# Substitutions in a nanobody against 4a-hydroxytetrahydrobiopterin dehydratase

Target, 4a-hydroxytetrahydrobiopterin dehydratase from Bacteroidota: MYWNKEEEKISKEFTFKNFKEALNFVNQVGELAEAMNHHPDILLHDYKKVTISLTSHDKGHVTDRDHQLASKIDALV

Starting nanobody, numbered sequentially like the target: QVQLQESGGGLVQPGGSLRLSCAASGSIASFSLLGWYRQPPGKQREWVATILSSGITLYADSVKGRFAISRDNAKNTVYLQMNDLKPEDTAVYYCNAESEDLDSWGQGTQVTVSS

Every structure and change in binding described here is predicted by computation, not measured.

## I56E and E98Q

The I56E/E98Q variant is predicted to underperform the starting nanobody, our initial working design. In CDR2, I56 rests against the target's Q28, which glutamate only grazes. In CDR3, E98 forms a salt bridge with the target's R65 that neutral glutamine cannot keep. Either loss could matter.

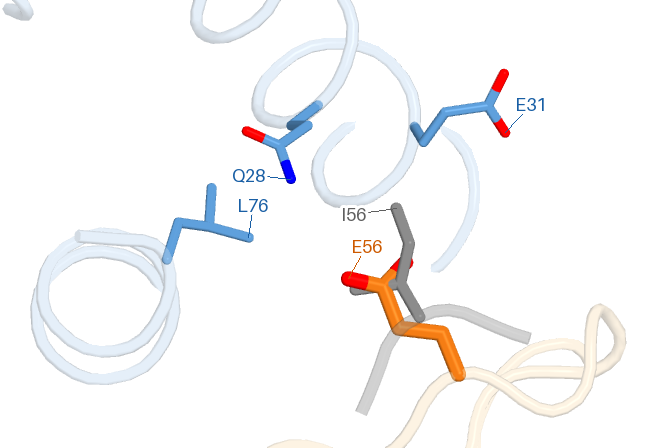
I56E near the target's Q28, E31 and L76, with the old side chain gray, the new one orange and target residues blue. In every panel, a dashed line is a polar contact in that particular model; the description keeps to bonds found in a majority of the models.

## L58A and Y59F

For L58A with Y59F, both in CDR2, the takeaway is that predicted binding deteriorates. L58 lies against the target's hydrophobic L32, A75 and L76, and alanine is too short to fill that space. Position 59 only brushes the target's A75 with either ring, making L58A the likelier cause.

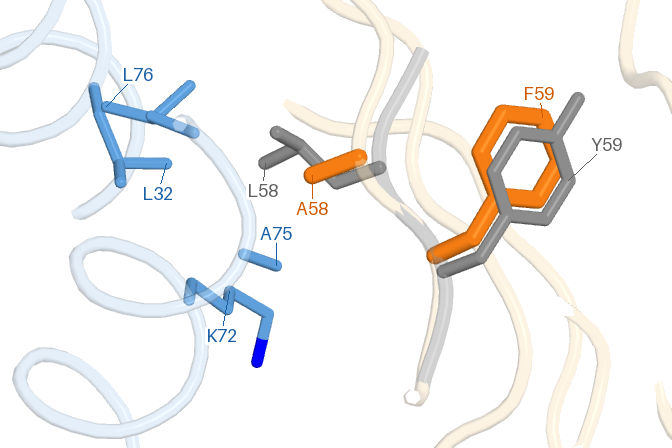
L58A and Y59F with the target's L32, K72, A75 and L76.

## L33V, L52Y and S54H

Applied together, L33V, L52Y and S54H are predicted to be highly detrimental to binding. Originally, L33 in CDR1 touches the target's A35 and M36. In CDR2, L52 sits against the target's E31 and L32, while S54 hydrogen-bonds to that glutamate. The new rings may crowd this helix, but the variant has no reliable modelled placement to show it.

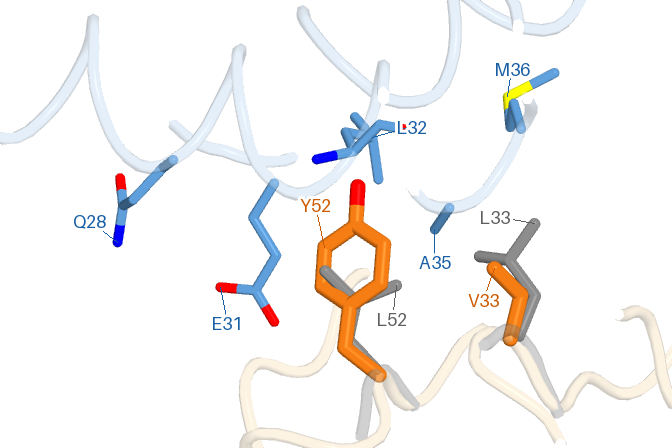
L52Y and L33V, laid onto the working design's pose, with the target's Q28, E31, L32, A35 and M36.

## S32T and E98D

With S32T and E98D, predicted affinity is lower than the working design's. S32 in CDR1 nestles against the target's A35 and hydrogen-bonds to its backbone, whereas threonine makes no lasting contact. Aspartate keeps the charge at 98 but is shorter, and here the bridge to the target's R65 disappears.

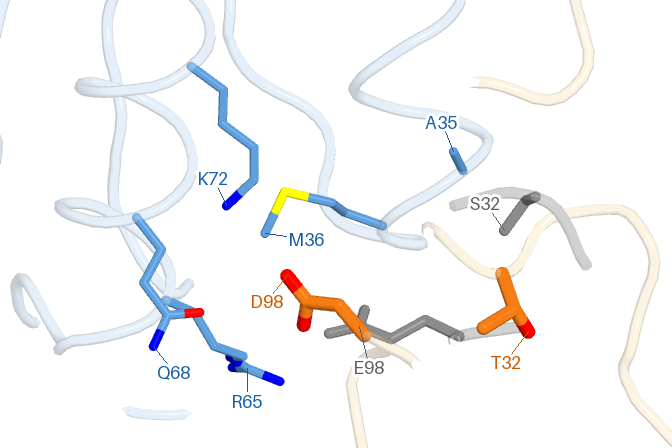
E98D and S32T with the target's A35, M36, R65, Q68 and K72.

## S32I and I56H

Relative to the working design, S32I and I56H make a far poorer predicted binder. Isoleucine lacks the hydroxyl that serine offers near the target's A35, and histidine brings a polar ring to the contact with the target's Q28. No dependable complex emerges, so the new contacts are unknown.

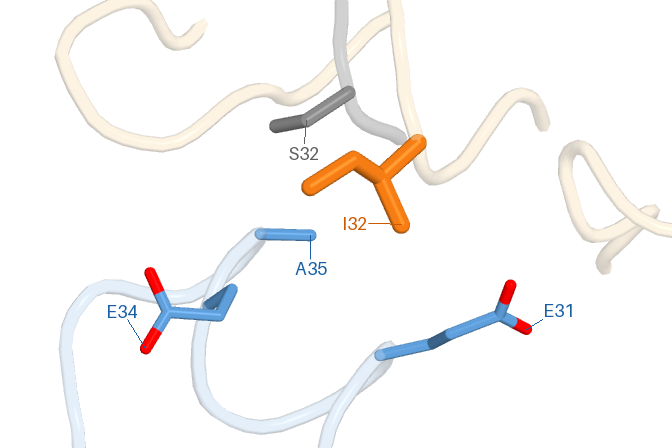
S32I beside the target's E31, E34 and A35.

## L52N and I56R

The L52N/I56R variant falls far short of the working design in predicted binding. Two hydrophobic side chains facing the target's Q28, E31 and L32 become polar or charged. The nanobody cannot be placed with confidence, perhaps because CDR2 needs a nonpolar face here.

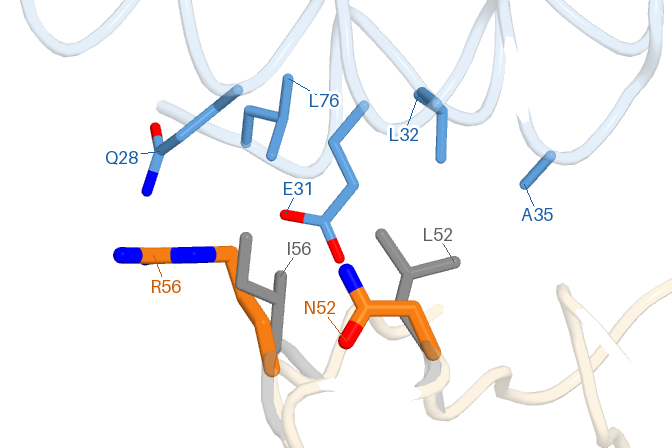
I56R and L52N, overlaid on the working design's pose, with the target's Q28, E31, L32, A35 and L76.

## S54R and E98D

The takeaway for S54R with E98D is weaker predicted binding. Arginine replaces serine's hydrogen bonding to the target's E31 with packing and a salt bridge, and this time D98 does reach the target's R65. These contacts do not explain the decline, though exposed charge pairs often gain little over contact with water.

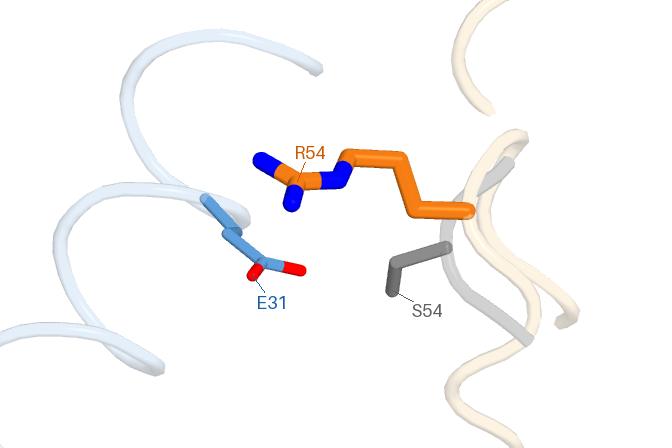
S54R beside the target's E31.

## L52F and S54F

In this nanobody, L52F and S54F are predicted to harm binding severely. Phenylalanine keeps position 52 hydrophobic but enlarges it, and at 54 it removes the hydroxyl near the target's E31. The binding arrangement becomes uncertain, leaving crowding as a plausible but unconfirmed cause.

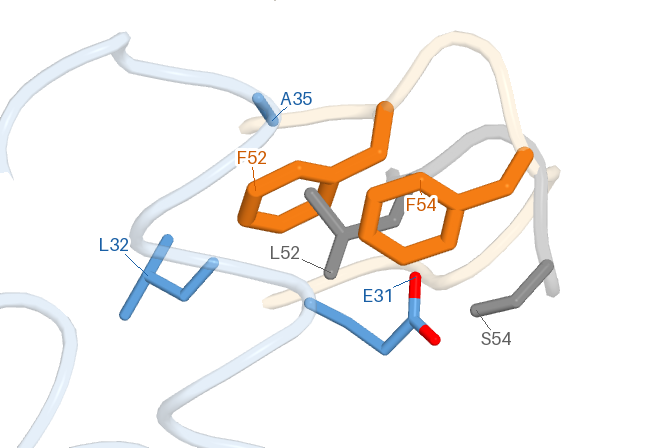
L52F and S54F with the target's E31, L32 and A35.

## L52F and Y59V

For L52F with Y59V, computed affinity is much lower, again without a trustworthy complex. Y59 has little contact to lose, whereas L52 sits directly on the target's E31 and L32. Suspicion therefore falls on the ring at 52, although neither design containing it isolates its effect.

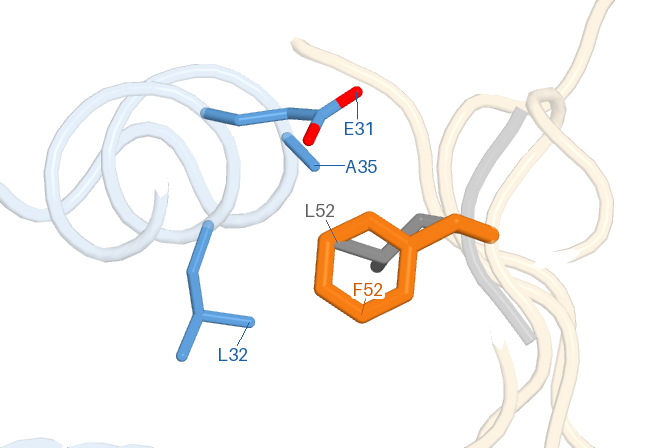
L52F against the target's E31, L32 and A35.

## S32N, L52G and S53T

Compared with the working design, S32N, L52G and S53T yield a much poorer predicted binder. Glycine removes the side chain covering the target's L32, asparagine alters the contact with the target's A35, and threonine enlarges a marginal CDR2 position. Without a credible placement, their effects cannot be separated.

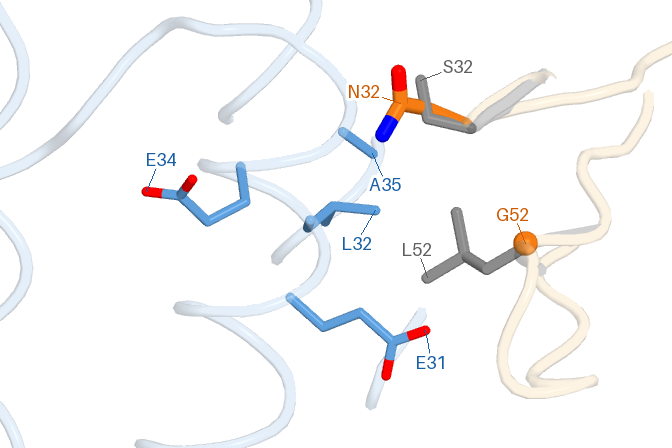
L52G and S32N, superimposed on the working design's pose, with the target's E31, L32, E34 and A35.

## L52I and E100K

The L52I/E100K variant is predicted to outperform the working design. Isoleucine retains leucine's contacts with the target's E31 and L32 and adds A35, suggesting that the same bulk, branched differently, fits this helix better. In CDR3, K100 settles against the target's loop residue N37, which glutamate only skimmed.

The binder's T50 and L58 also gain contact with the target's K72, while S54 loses its backbone hydrogen bond. Either substitution may be responsible, and both enter the working design.

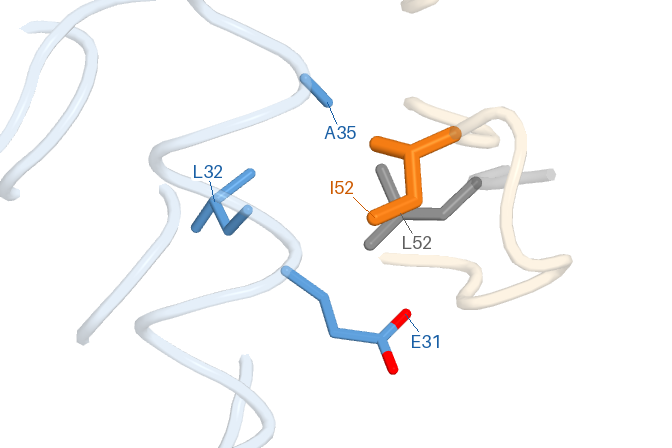
L52I with the target's E31, L32 and A35.

## T50S and L58V

The takeaway for T50S with L58V is that predicted binding improves. Both shorten CDR2 side chains. Valine leaves the target's L32 but, unlike the earlier alanine, stays seated on K72, A75 and L76. Serine at 50 largely withdraws from the target's K72.

The binder's L33 also leaves the target's A35 and M36, and framework residue Y37 loses a hydrogen bond to the target's K72. These losses do not account for the gain, but both substitutions are carried forward.

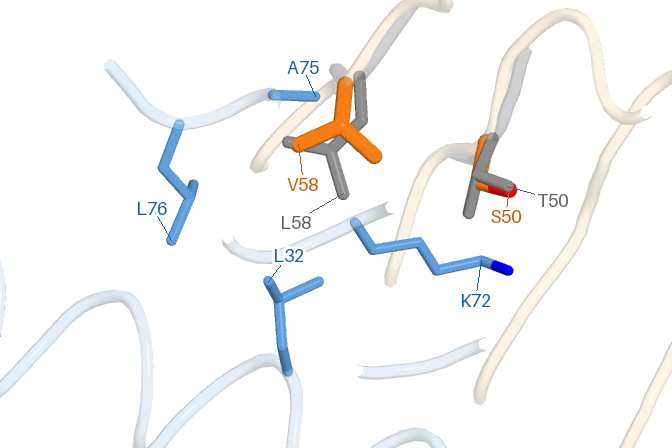
L58V and T50S with the target's L32, K72, A75 and L76.

## S50D and E98K

Applied to the working design, S50D and E98K are predicted to be detrimental. D50 gains a salt bridge with the target's K72, although the binder's L33 and V58 lose contact with that lysine. K98 puts a positive charge where glutamate paired with the target's R65, and finds no stable partner. The charge reversal may outweigh the new bridge.

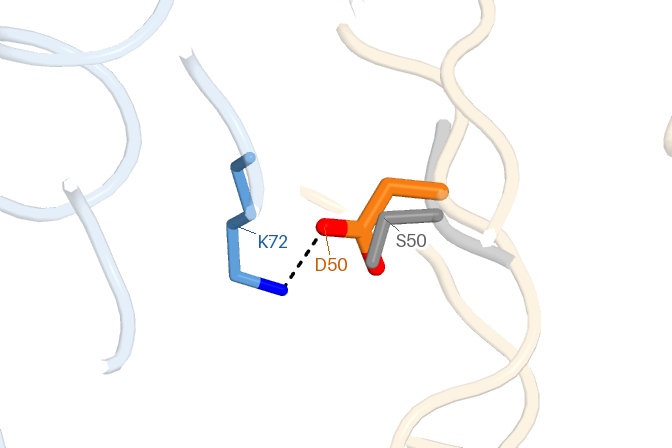
S50D beside the target's K72.

## F31M, T57I and Y59V

With F31M, T57I and Y59V, predicted affinity is higher. Positions 31 in CDR1 and 57 in CDR2 make no sustained target contact before or after, and 59 still just brushes the target's A75. The binder's Y37 regains its hydrogen bond to the target's K72, while K100 loosens from the target's N37.

The benefit may be indirect, through loop shape. All three join the working design, which suggests that Y59V was not the main problem when paired with L52F.

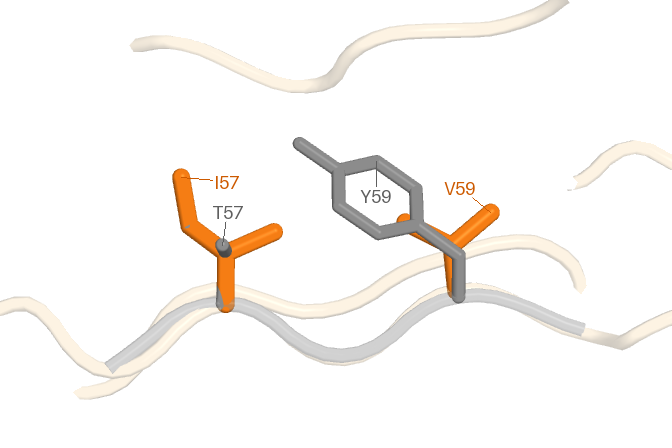
Y59V and T57I, with no target residue close enough to draw.

## S54V and K100R

Relative to the working design, S54V and K100R make a poorer predicted binder. Valine leans on the target's E31, which serine now hardly reaches, and arginine adds a hydrogen bond to the target's N37. The added contacts leave the decline unexplained.

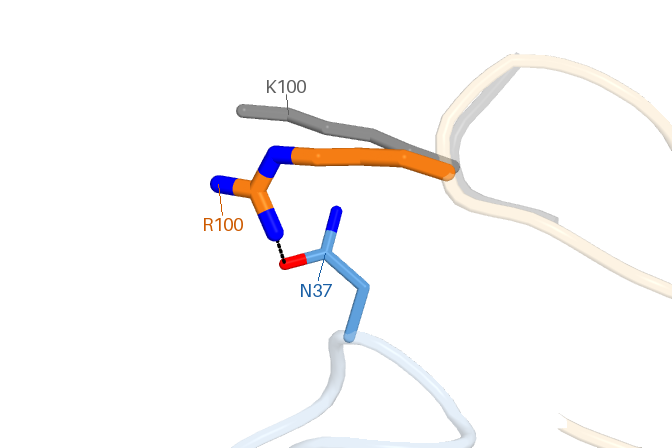
K100R beside the target's N37.

## S32L and E98Q

The S32L/E98Q variant trails the working design in predicted binding. Leucine still touches the target's A35 but loses the hydrogen bond to its backbone, and glutamine again gives up the bridge to the target's R65. A restored hydrogen bond from the binder's S54 to the target's E31 apparently cannot compensate.

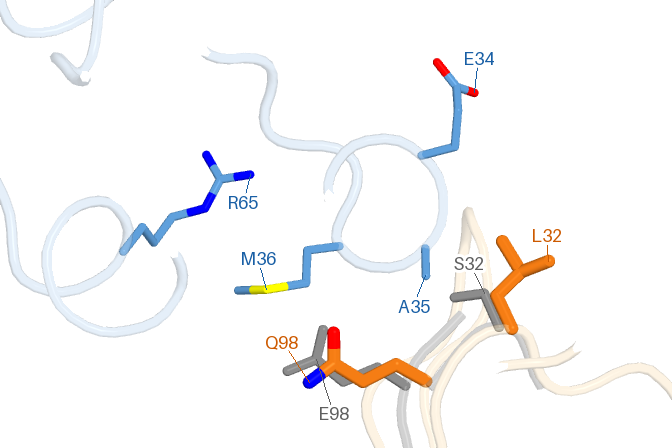
S32L and E98Q with the target's E34, A35, M36 and R65.

## S50T, I52E and V58P

For S50T, I52E and V58P, the takeaway is a steep drop in predicted binding, with no convincing complex. Threonine simply restores the original residue. Likelier causes are glutamate, which could repel the target's E31 and suits neighboring L32 poorly, and proline, which could distort the backbone facing the target's A75 and L76.

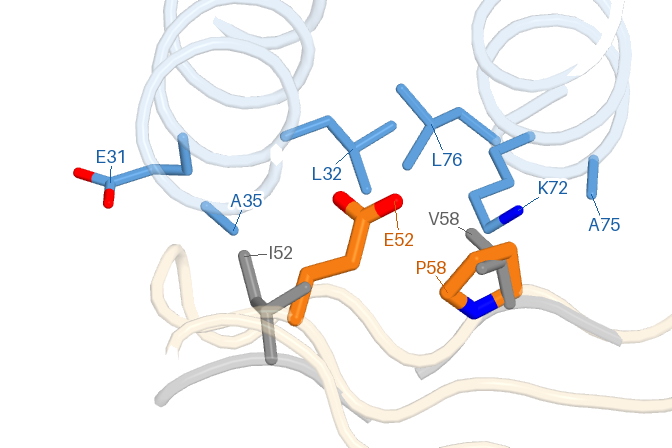
I52E and V58P, laid onto the working design's pose, with the target's E31, L32, A35, K72, A75 and L76.

## S32A and S54I

Together, S32A and S54I are predicted to be detrimental to binding. Alanine stays against the target's A35 but loses the hydrogen bond, hinting that small size alone is insufficient. I54 gains contact with the target's E31, while the binder's I52 slips off the target's L32.

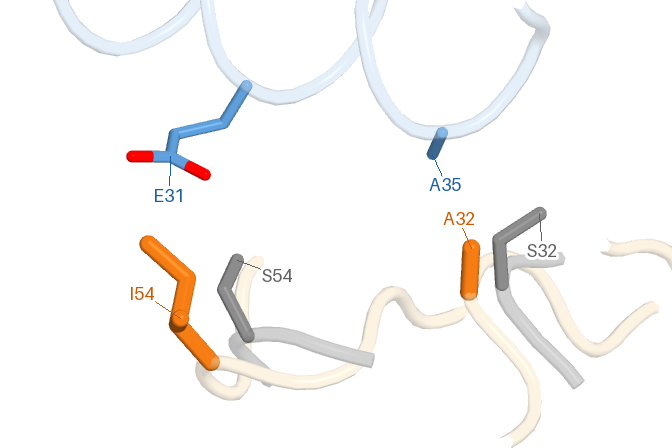
S32A and S54I with the target's E31 and A35.

## L33V and I56V

With L33V and I56V, computed affinity is lower. Shortening position 33 trades contact with the target's K72 for A35 and M36, and the binder's Y37 loses its hydrogen bond to that lysine. V56 keeps the target's E31 but no longer reaches Q28. The extra length may matter at either position.

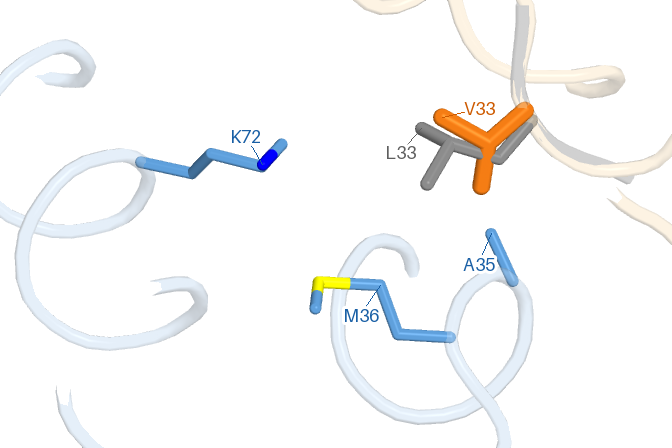
L33V with the target's A35, M36 and K72.

## What this target wants from a binder

The best design carries F31M, T50S, L52I, T57I, L58V, Y59V and E100K. It is predicted to bind far better than the starting nanobody, through a confidently modelled interface.

Final sequence: QVQLQESGGGLVQPGGSLRLSCAASGSIASMSLLGWYRQPPGKQREWVASIISSGIIVVADSVKGRFAISRDNAKNTVYLQMNDLKPEDTAVYYCNAESKDLDSWGQGTQVTVSS

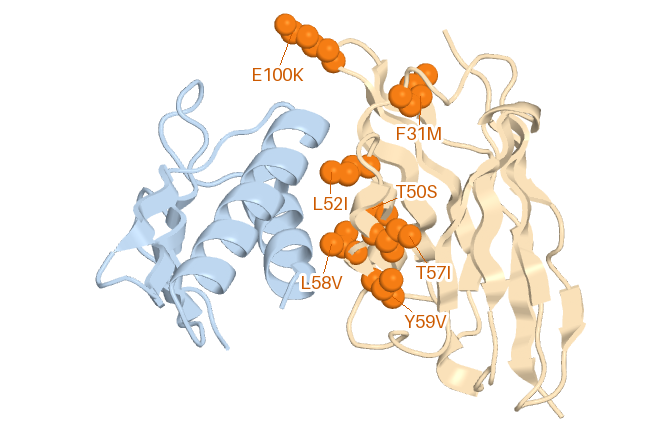
The final complex, with the target pale blue, the binder pale orange and side chains that differ from the start as orange spheres.

The predictions favor medium-sized, branched hydrophobic side chains against the target's helices. The binder's I52 covers the target's E31, L32 and A35, its I56 reaches Q28 and E31, and its V58 sits on K72, A75 and L76. The binder's L33 and framework W47 also rest against the target's K72, with the tryptophan extending to S71 and A75.

They also favor keeping specific polar pairings: the binder's S32 with the backbone of the target's A35, its Y37 with the target's K72, and its E98 with the target's R65. Every design that replaces S32 or E98 is predicted to bind less well, as is every design that enlarges S54.

The predictions argue most strongly against aromatic, polar or charged residues, or glycine, at binder position 52, and also against alanine or proline at 58. An added salt bridge or hydrogen bond does not ensure a predicted gain. Because every design combines substitutions, these preferences are inferences from recurring patterns.